# A minibinder interface on 5-formyltetrahydrofolate cyclo-ligase

An arginine projects from a loop of Streptomyces 5-formyltetrahydrofolate cyclo-ligase, flanked by glycine and methionine. Together with an arginine-rich helix and several nonpolar side chains, it forms the target site for a 72-residue, three-helix binder. Nothing here has been assayed: all structures and effects on binding are a model's predictions.

Target sequence: MSHLRPEEDSAKRSLRRGILTVRARLTADDARETEASLAARALELPELARARTVAAYVSMGSEPGTRALLDALHARGVRVLLPVLLADNDLDWGTYDGPDSLAPVRLGGRMTLLEPAGTRLGPEAVLGADAVLLPGLAVDGRGMRLGRGGGSYDRVLARLERAGADPALVVLLHDSEVVGHVPEEPHDRPVHAAVTPSGVHRFR

Starting binder: MSKEYKEAVEAYEELDKNFDKVKEMPFEEAMEISNGVIEKIEKVEEDDFILFLYLDQVVVYTREIFEKAKKQ

Each step mutates the working design, the best binder so far, and only improvements are carried forward. Residues belong to the binder unless marked as the target's.

## Helix 1 and the approach to helix 3

Step 1. With arginine in place of both Tyr12 and Tyr54, the binder shows a predicted loss in affinity relative to the starting design. Tyr54, on helix 3, rests against target Met111, which Tyr12 grazes from helix 1. The variant cannot be placed reliably. Positive charges may suit neither that methionine nor the adjacent target Arg110, although the mutations cannot be judged separately.

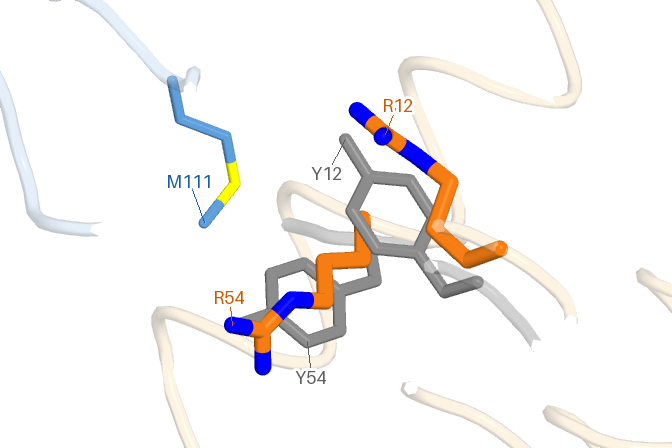
Arginine in place of Tyr12 and Tyr54, with target Met111; old side chains are gray, new ones orange and target residues blue. Throughout, dashed lines are the polar contacts of just the one model drawn; a bond that most other predictions lack is treated as absent in the text.

Step 2. Predicted affinity with glutamate in place of Asp47 turns out essentially unchanged. The aspartate, in the loop before helix 3, has no stable partner, and the longer glutamate only brushes target Lys12, apparently too lightly to matter.

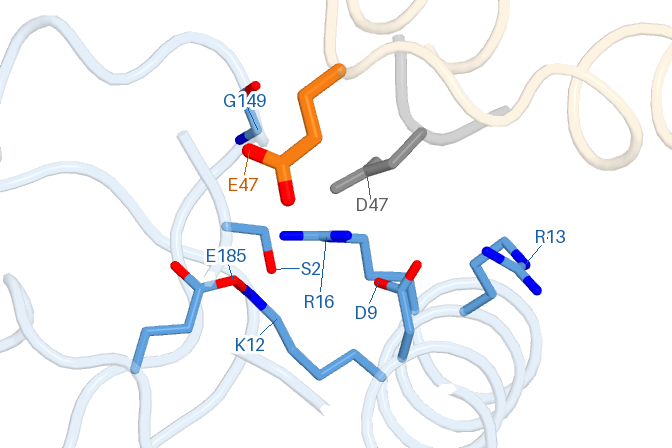
Glutamate in place of Asp47, with target Lys12, Arg13, Arg16 and Gly149 among the residues drawn.

Step 3. Proline in place of Phe19 strongly disfavors modelled binding. Phe19 makes only glancing contact with target Arg110, yet the variant has no dependable binding geometry. Proline lacks the amide hydrogen that helices rely on, so distortion of helix 1 is a likelier cause than the lost contact.

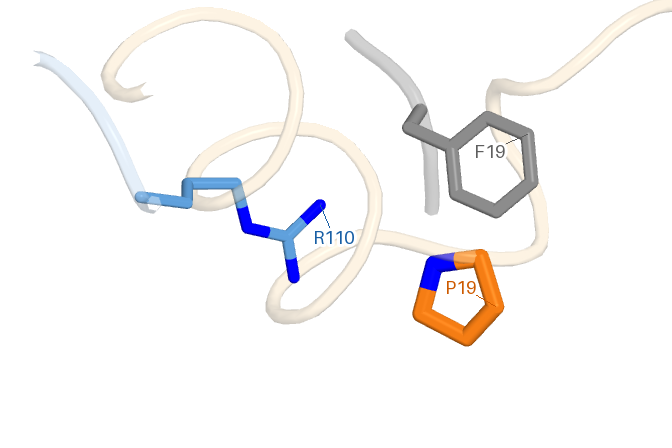
Proline in place of Phe19, overlaid on the earlier design's pose, with target Arg110.

## Around target Ser62, Arg17 and Thr27

Step 4. Put glutamate in place of Asp56 and the design ends up a weaker predicted binder. Asp56, on helix 3, fits against target Gly61 and Ser62, hydrogen bonding to the serine's backbone and side chain. Glutamate keeps these bonds and adds a salt bridge to target Arg23, but loses the close packing and approaches target Glu63. Meanwhile, binder Asp47 meets target Gly150 and nears target Asp154. Repulsion between acids and a poorer fit plausibly outweigh the new bridge.

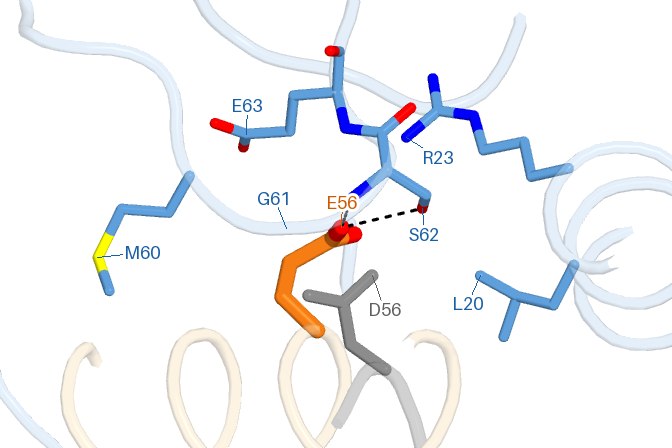
Glutamate in place of Asp56, with target Arg23, Gly61, Ser62 and Glu63.

Step 5. With leucine in place of Ile41, computed affinity is on a par with the working design. Ile41, on helix 2, has no persistent target contact, whereas leucine forms a backbone hydrogen bond with target Arg17. The exchange preserves size and hydrophobicity, and the added bond brings no evident benefit.

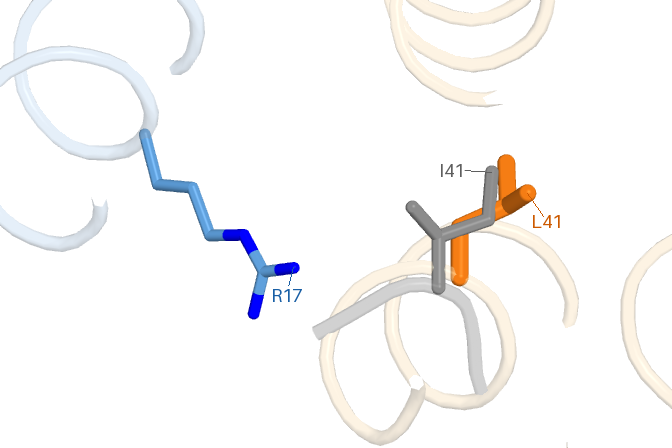
Leucine in place of Ile41, with target Arg17.

Step 6. Expected affinity with glutamate in place of Ile41 turns out lower. The isoleucine has no lasting contact to lose and the variant's placement is uncertain, so contacts do not explain the result. Since leucine is tolerated, a nonpolar side chain here may support the binder's own fold.

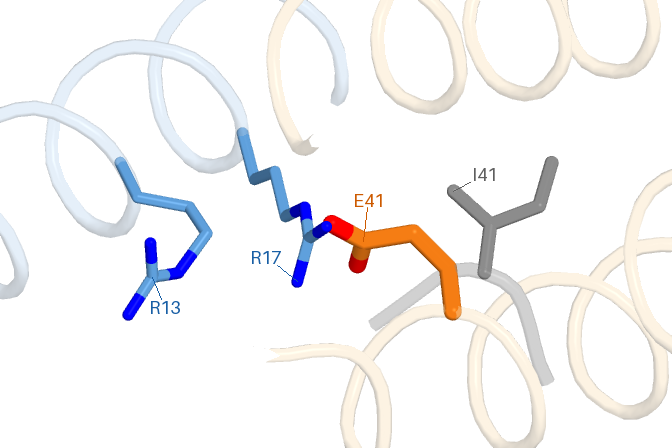
Glutamate in place of Ile41, overlaid on the earlier design's pose, with target Arg13 and Arg17.

Step 7. Glycine in place of Lys70 has a neutral influence on predicted binding. The lysine's faint contact with target Thr27 disappears, while binder Ile38 settles against target Arg17. Glycine usually destabilizes helices, but may cost little so near the end of helix 3.

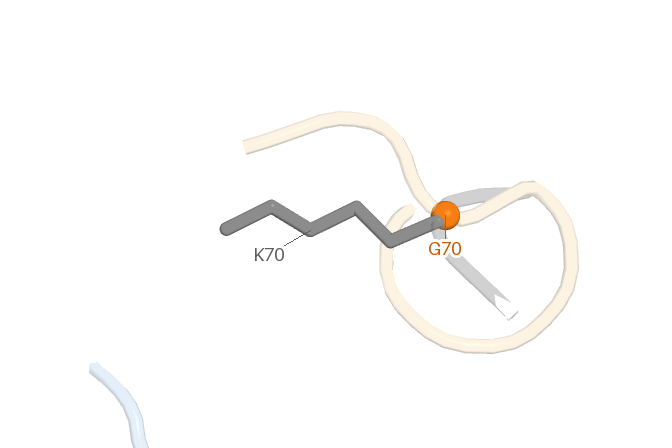
Glycine in place of Lys70, with the old binder overlaid on the new pose and no target residue close enough to draw.

Step 8. Put histidine in place of Asp56 and modelled binding ends up weaker. No trustworthy pose emerges to compare with the aspartate's hold on target Ser62. Taken with step 4, this suggests that the site prefers a short carboxylate to either a longer acid or a ring.

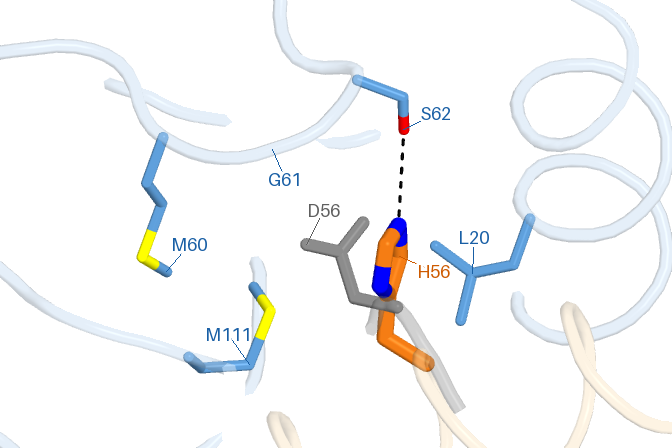
Histidine in place of Asp56, with target Leu20, Met60, Gly61, Ser62 and Met111.

## The target's arginines and the start of helix 3

Step 9. With aspartate in place of both Glu42 and Phe52, the binder roughly matches the working design in predicted affinity. On helix 2, Glu42 lies against target Arg17; Asp42 forms a salt bridge with it and touches target Arg13. On helix 3, Asp52 retains the phenylalanine's contact with target Arg148 but loses target Leu137. Binder Asp56 also gains a salt bridge to target Arg148. The new charge pairs yield no net advantage, perhaps because stripping water from charged groups is costly.

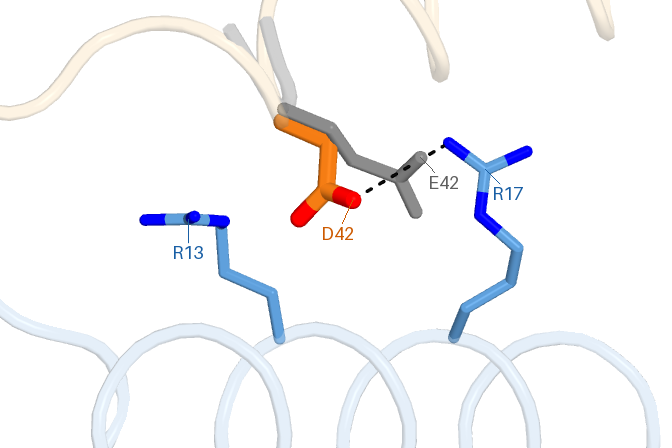
Aspartate in place of Glu42, with target Arg13 and Arg17 and the old binder overlaid on the new pose.

Step 10. Computed affinity with serine in place of Asp16 and arginine in place of Glu67 turns out much the same. Asp16, on helix 1, leans on target Arg110 and hydrogen bonds to its backbone, whereas serine scarcely reaches it. On helix 3, Arg67 gives up the glutamate's hydrogen bond to the backbone of target Ala28. Neither original bond appears essential.

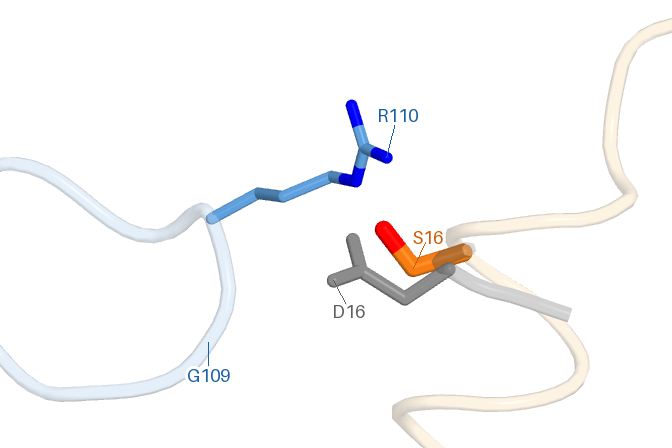
Serine in place of Asp16, with target Gly109 and Arg110.

Step 11. Glutamine in place of Glu46 is neutral for modelled binding. Neither residue engages the target consistently from this loop position, which probably explains why removing the charge matters little.

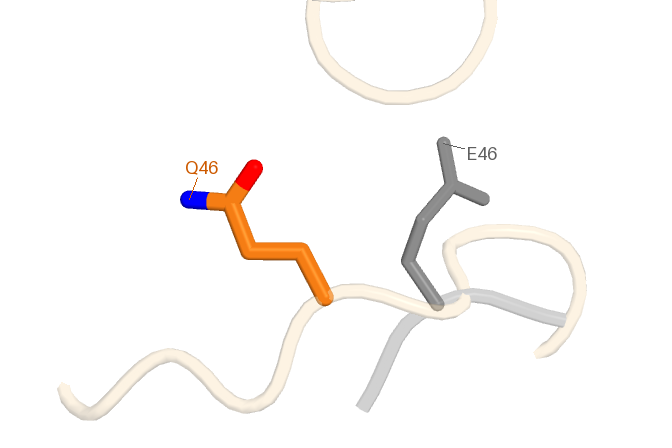
Glutamine in place of Glu46, with no target residue near enough to show.

Step 12. Put serine in place of Phe52 and the variant is expected to bind much like the working design. Serine still touches target Arg148 but no longer reaches target Leu137. As in step 9, the aromatic ring seems dispensable despite its place in the interface.

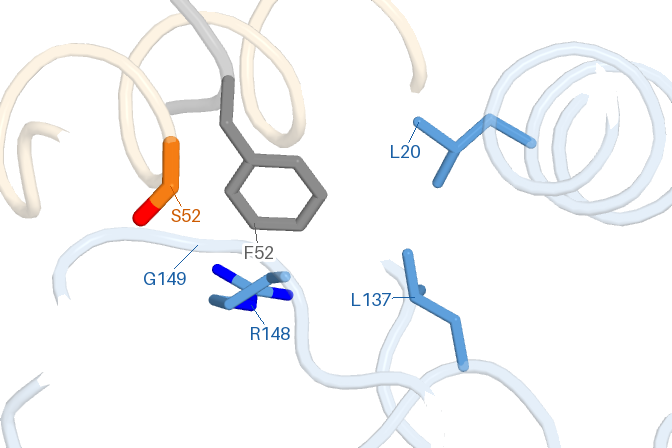
Serine in place of Phe52, with target Leu20, Leu137, Arg148 and Gly149.

Step 13. With threonine in place of Ile50, the binder shows a predicted gain in affinity. Neither residue maintains a target contact, so the effect appears indirect. Binder Phe52, Asp56 and Tyr61 now meet target Arg16, Leu20 and Arg110, respectively, while binder Glu42 loses its packing against target Arg17. A smaller, more polar residue early in helix 3 may let the helix seat differently. Thr50 joins the working design.

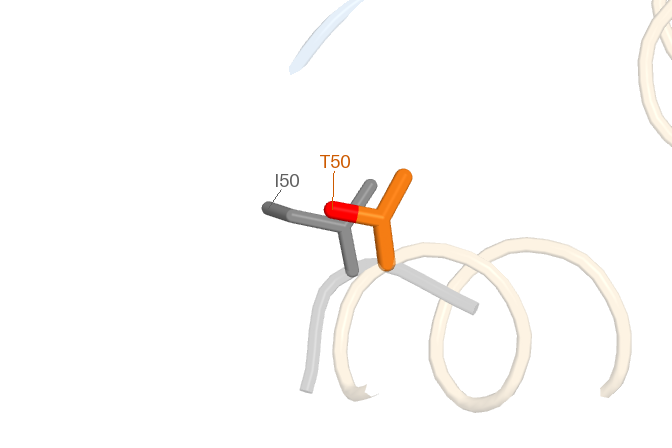
Threonine in place of Ile50, with no target residue within drawing distance.

## The far end of helix 3

Step 14. Predicted affinity with valine in place of Phe66 and tryptophan in place of Lys70 turns out lower. In the Thr50 design, Phe66 skims target Ala24 and Lys70 forms a salt bridge with target Asp29. Neither replacement holds a contact, and binder Val59 parts from target Ser62. Losing the bridge, which was absent when glycine was tolerated in step 7, may contribute, as may valine's modest helix propensity.

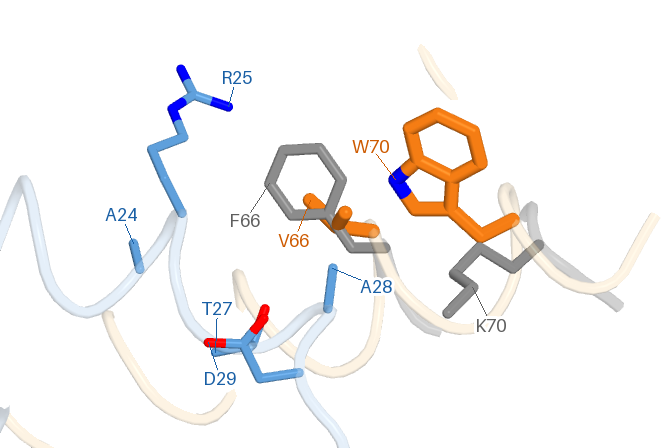
Valine in place of Phe66 and tryptophan in place of Lys70, with target Ala24, Arg25, Thr27, Ala28 and Asp29.

Step 15. Aspartate in place of Glu42, together with arginine in place of Phe66, strongly favors predicted binding. Arg66 hydrogen bonds to the backbone of target Ala24, which phenylalanine only skimmed. Asp42 trades the glutamate's backbone hydrogen bond with target Arg17 for a light touch, and binder Val59 and Thr62 lose their packing against target Arg23 and Ala24, respectively. Arginine is a plausible donor for a carbonyl near the end of a target helix, but neither mutation is tested alone, so the gain belongs to the pair. Both are carried forward.

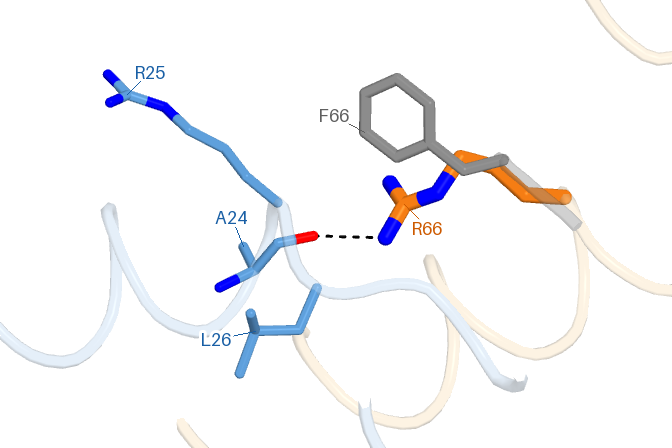
Arginine in place of Phe66, with target Ala24, Arg25 and Leu26.

Step 16. Put glutamate in place of Arg63 and the design ends up a stronger predicted binder. Arg63 hydrogen bonds to the backbones of target Arg23 and Leu26; glutamate instead lies against target Ala24 and Arg25, forming a salt bridge with the latter. The binder also shifts. Its Asp42 gains a salt bridge to target Arg17 and a backbone hydrogen bond with target Arg13, while its Ile41 loses a backbone hydrogen bond with target Arg17. Binder Asp16 switches from packing against target Arg110 to a salt bridge with it, replacing that of binder Asp20. Better charge complementarity probably contributes, and the mutation is kept.

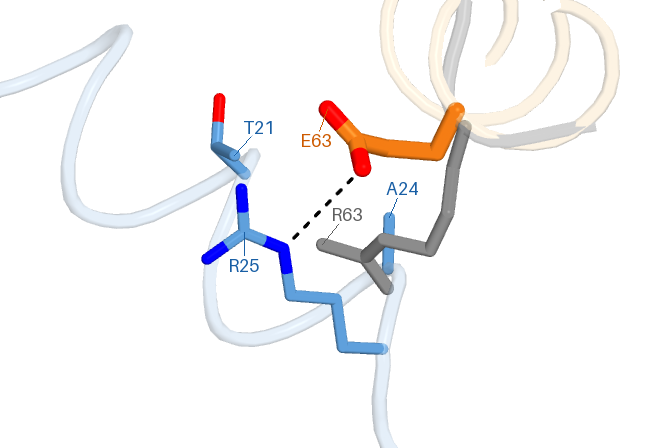
Glutamate in place of Arg63, with target Thr21, Ala24 and Arg25 and the old binder overlaid on the new pose.

## The whole interface

The best design overall comes from step 16 and carries Asp42, Thr50, Glu63 and Arg66. It is predicted to bind far better than the start, with a confidently modelled interface.

Final binder: MSKEYKEAVEAYEELDKNFDKVKEMPFEEAMEISNGVIEKIDKVEEDDFTLFLYLDQVVVYTEEIREKAKKQ

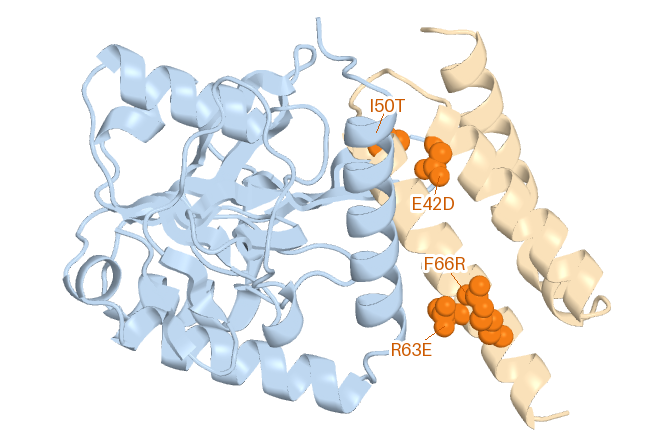
The final complex, with the target pale blue, the binder pale orange and side chains that differ from the start as orange spheres.

The predictions favor a binder whose helix 3 covers the target's nonpolar residues. Binder Phe49 and Leu53 meet target Met60 and Leu107; binder Leu53, Tyr54 and Gln57 lie against target Met111; and binder Phe52, Leu55 and Val59 cover target Leu20. Tyr54 also hydrogen bonds to the backbones of target Gly108 and Gly109. Most of these positions are untested, and position 52 tolerates a small polar residue in the starting design.

Around this patch, the predictions favor a short acid at binder position 56 for target Ser62, and acids at binder positions 16, 42 and 63 facing target Arg110, Arg17 and Arg25, although Asp16 appears replaceable in the starting design. They also favor threonine at 50 and arginine at 66, the latter in combination with Asp42, even though neither Thr50 nor Arg66 holds a steady target contact in the final complex. They disfavor proline at 19, glutamate at the nonpolar position 41, larger side chains at 56, arginines at 12 and 54 together, and valine at 66 combined with tryptophan at 70.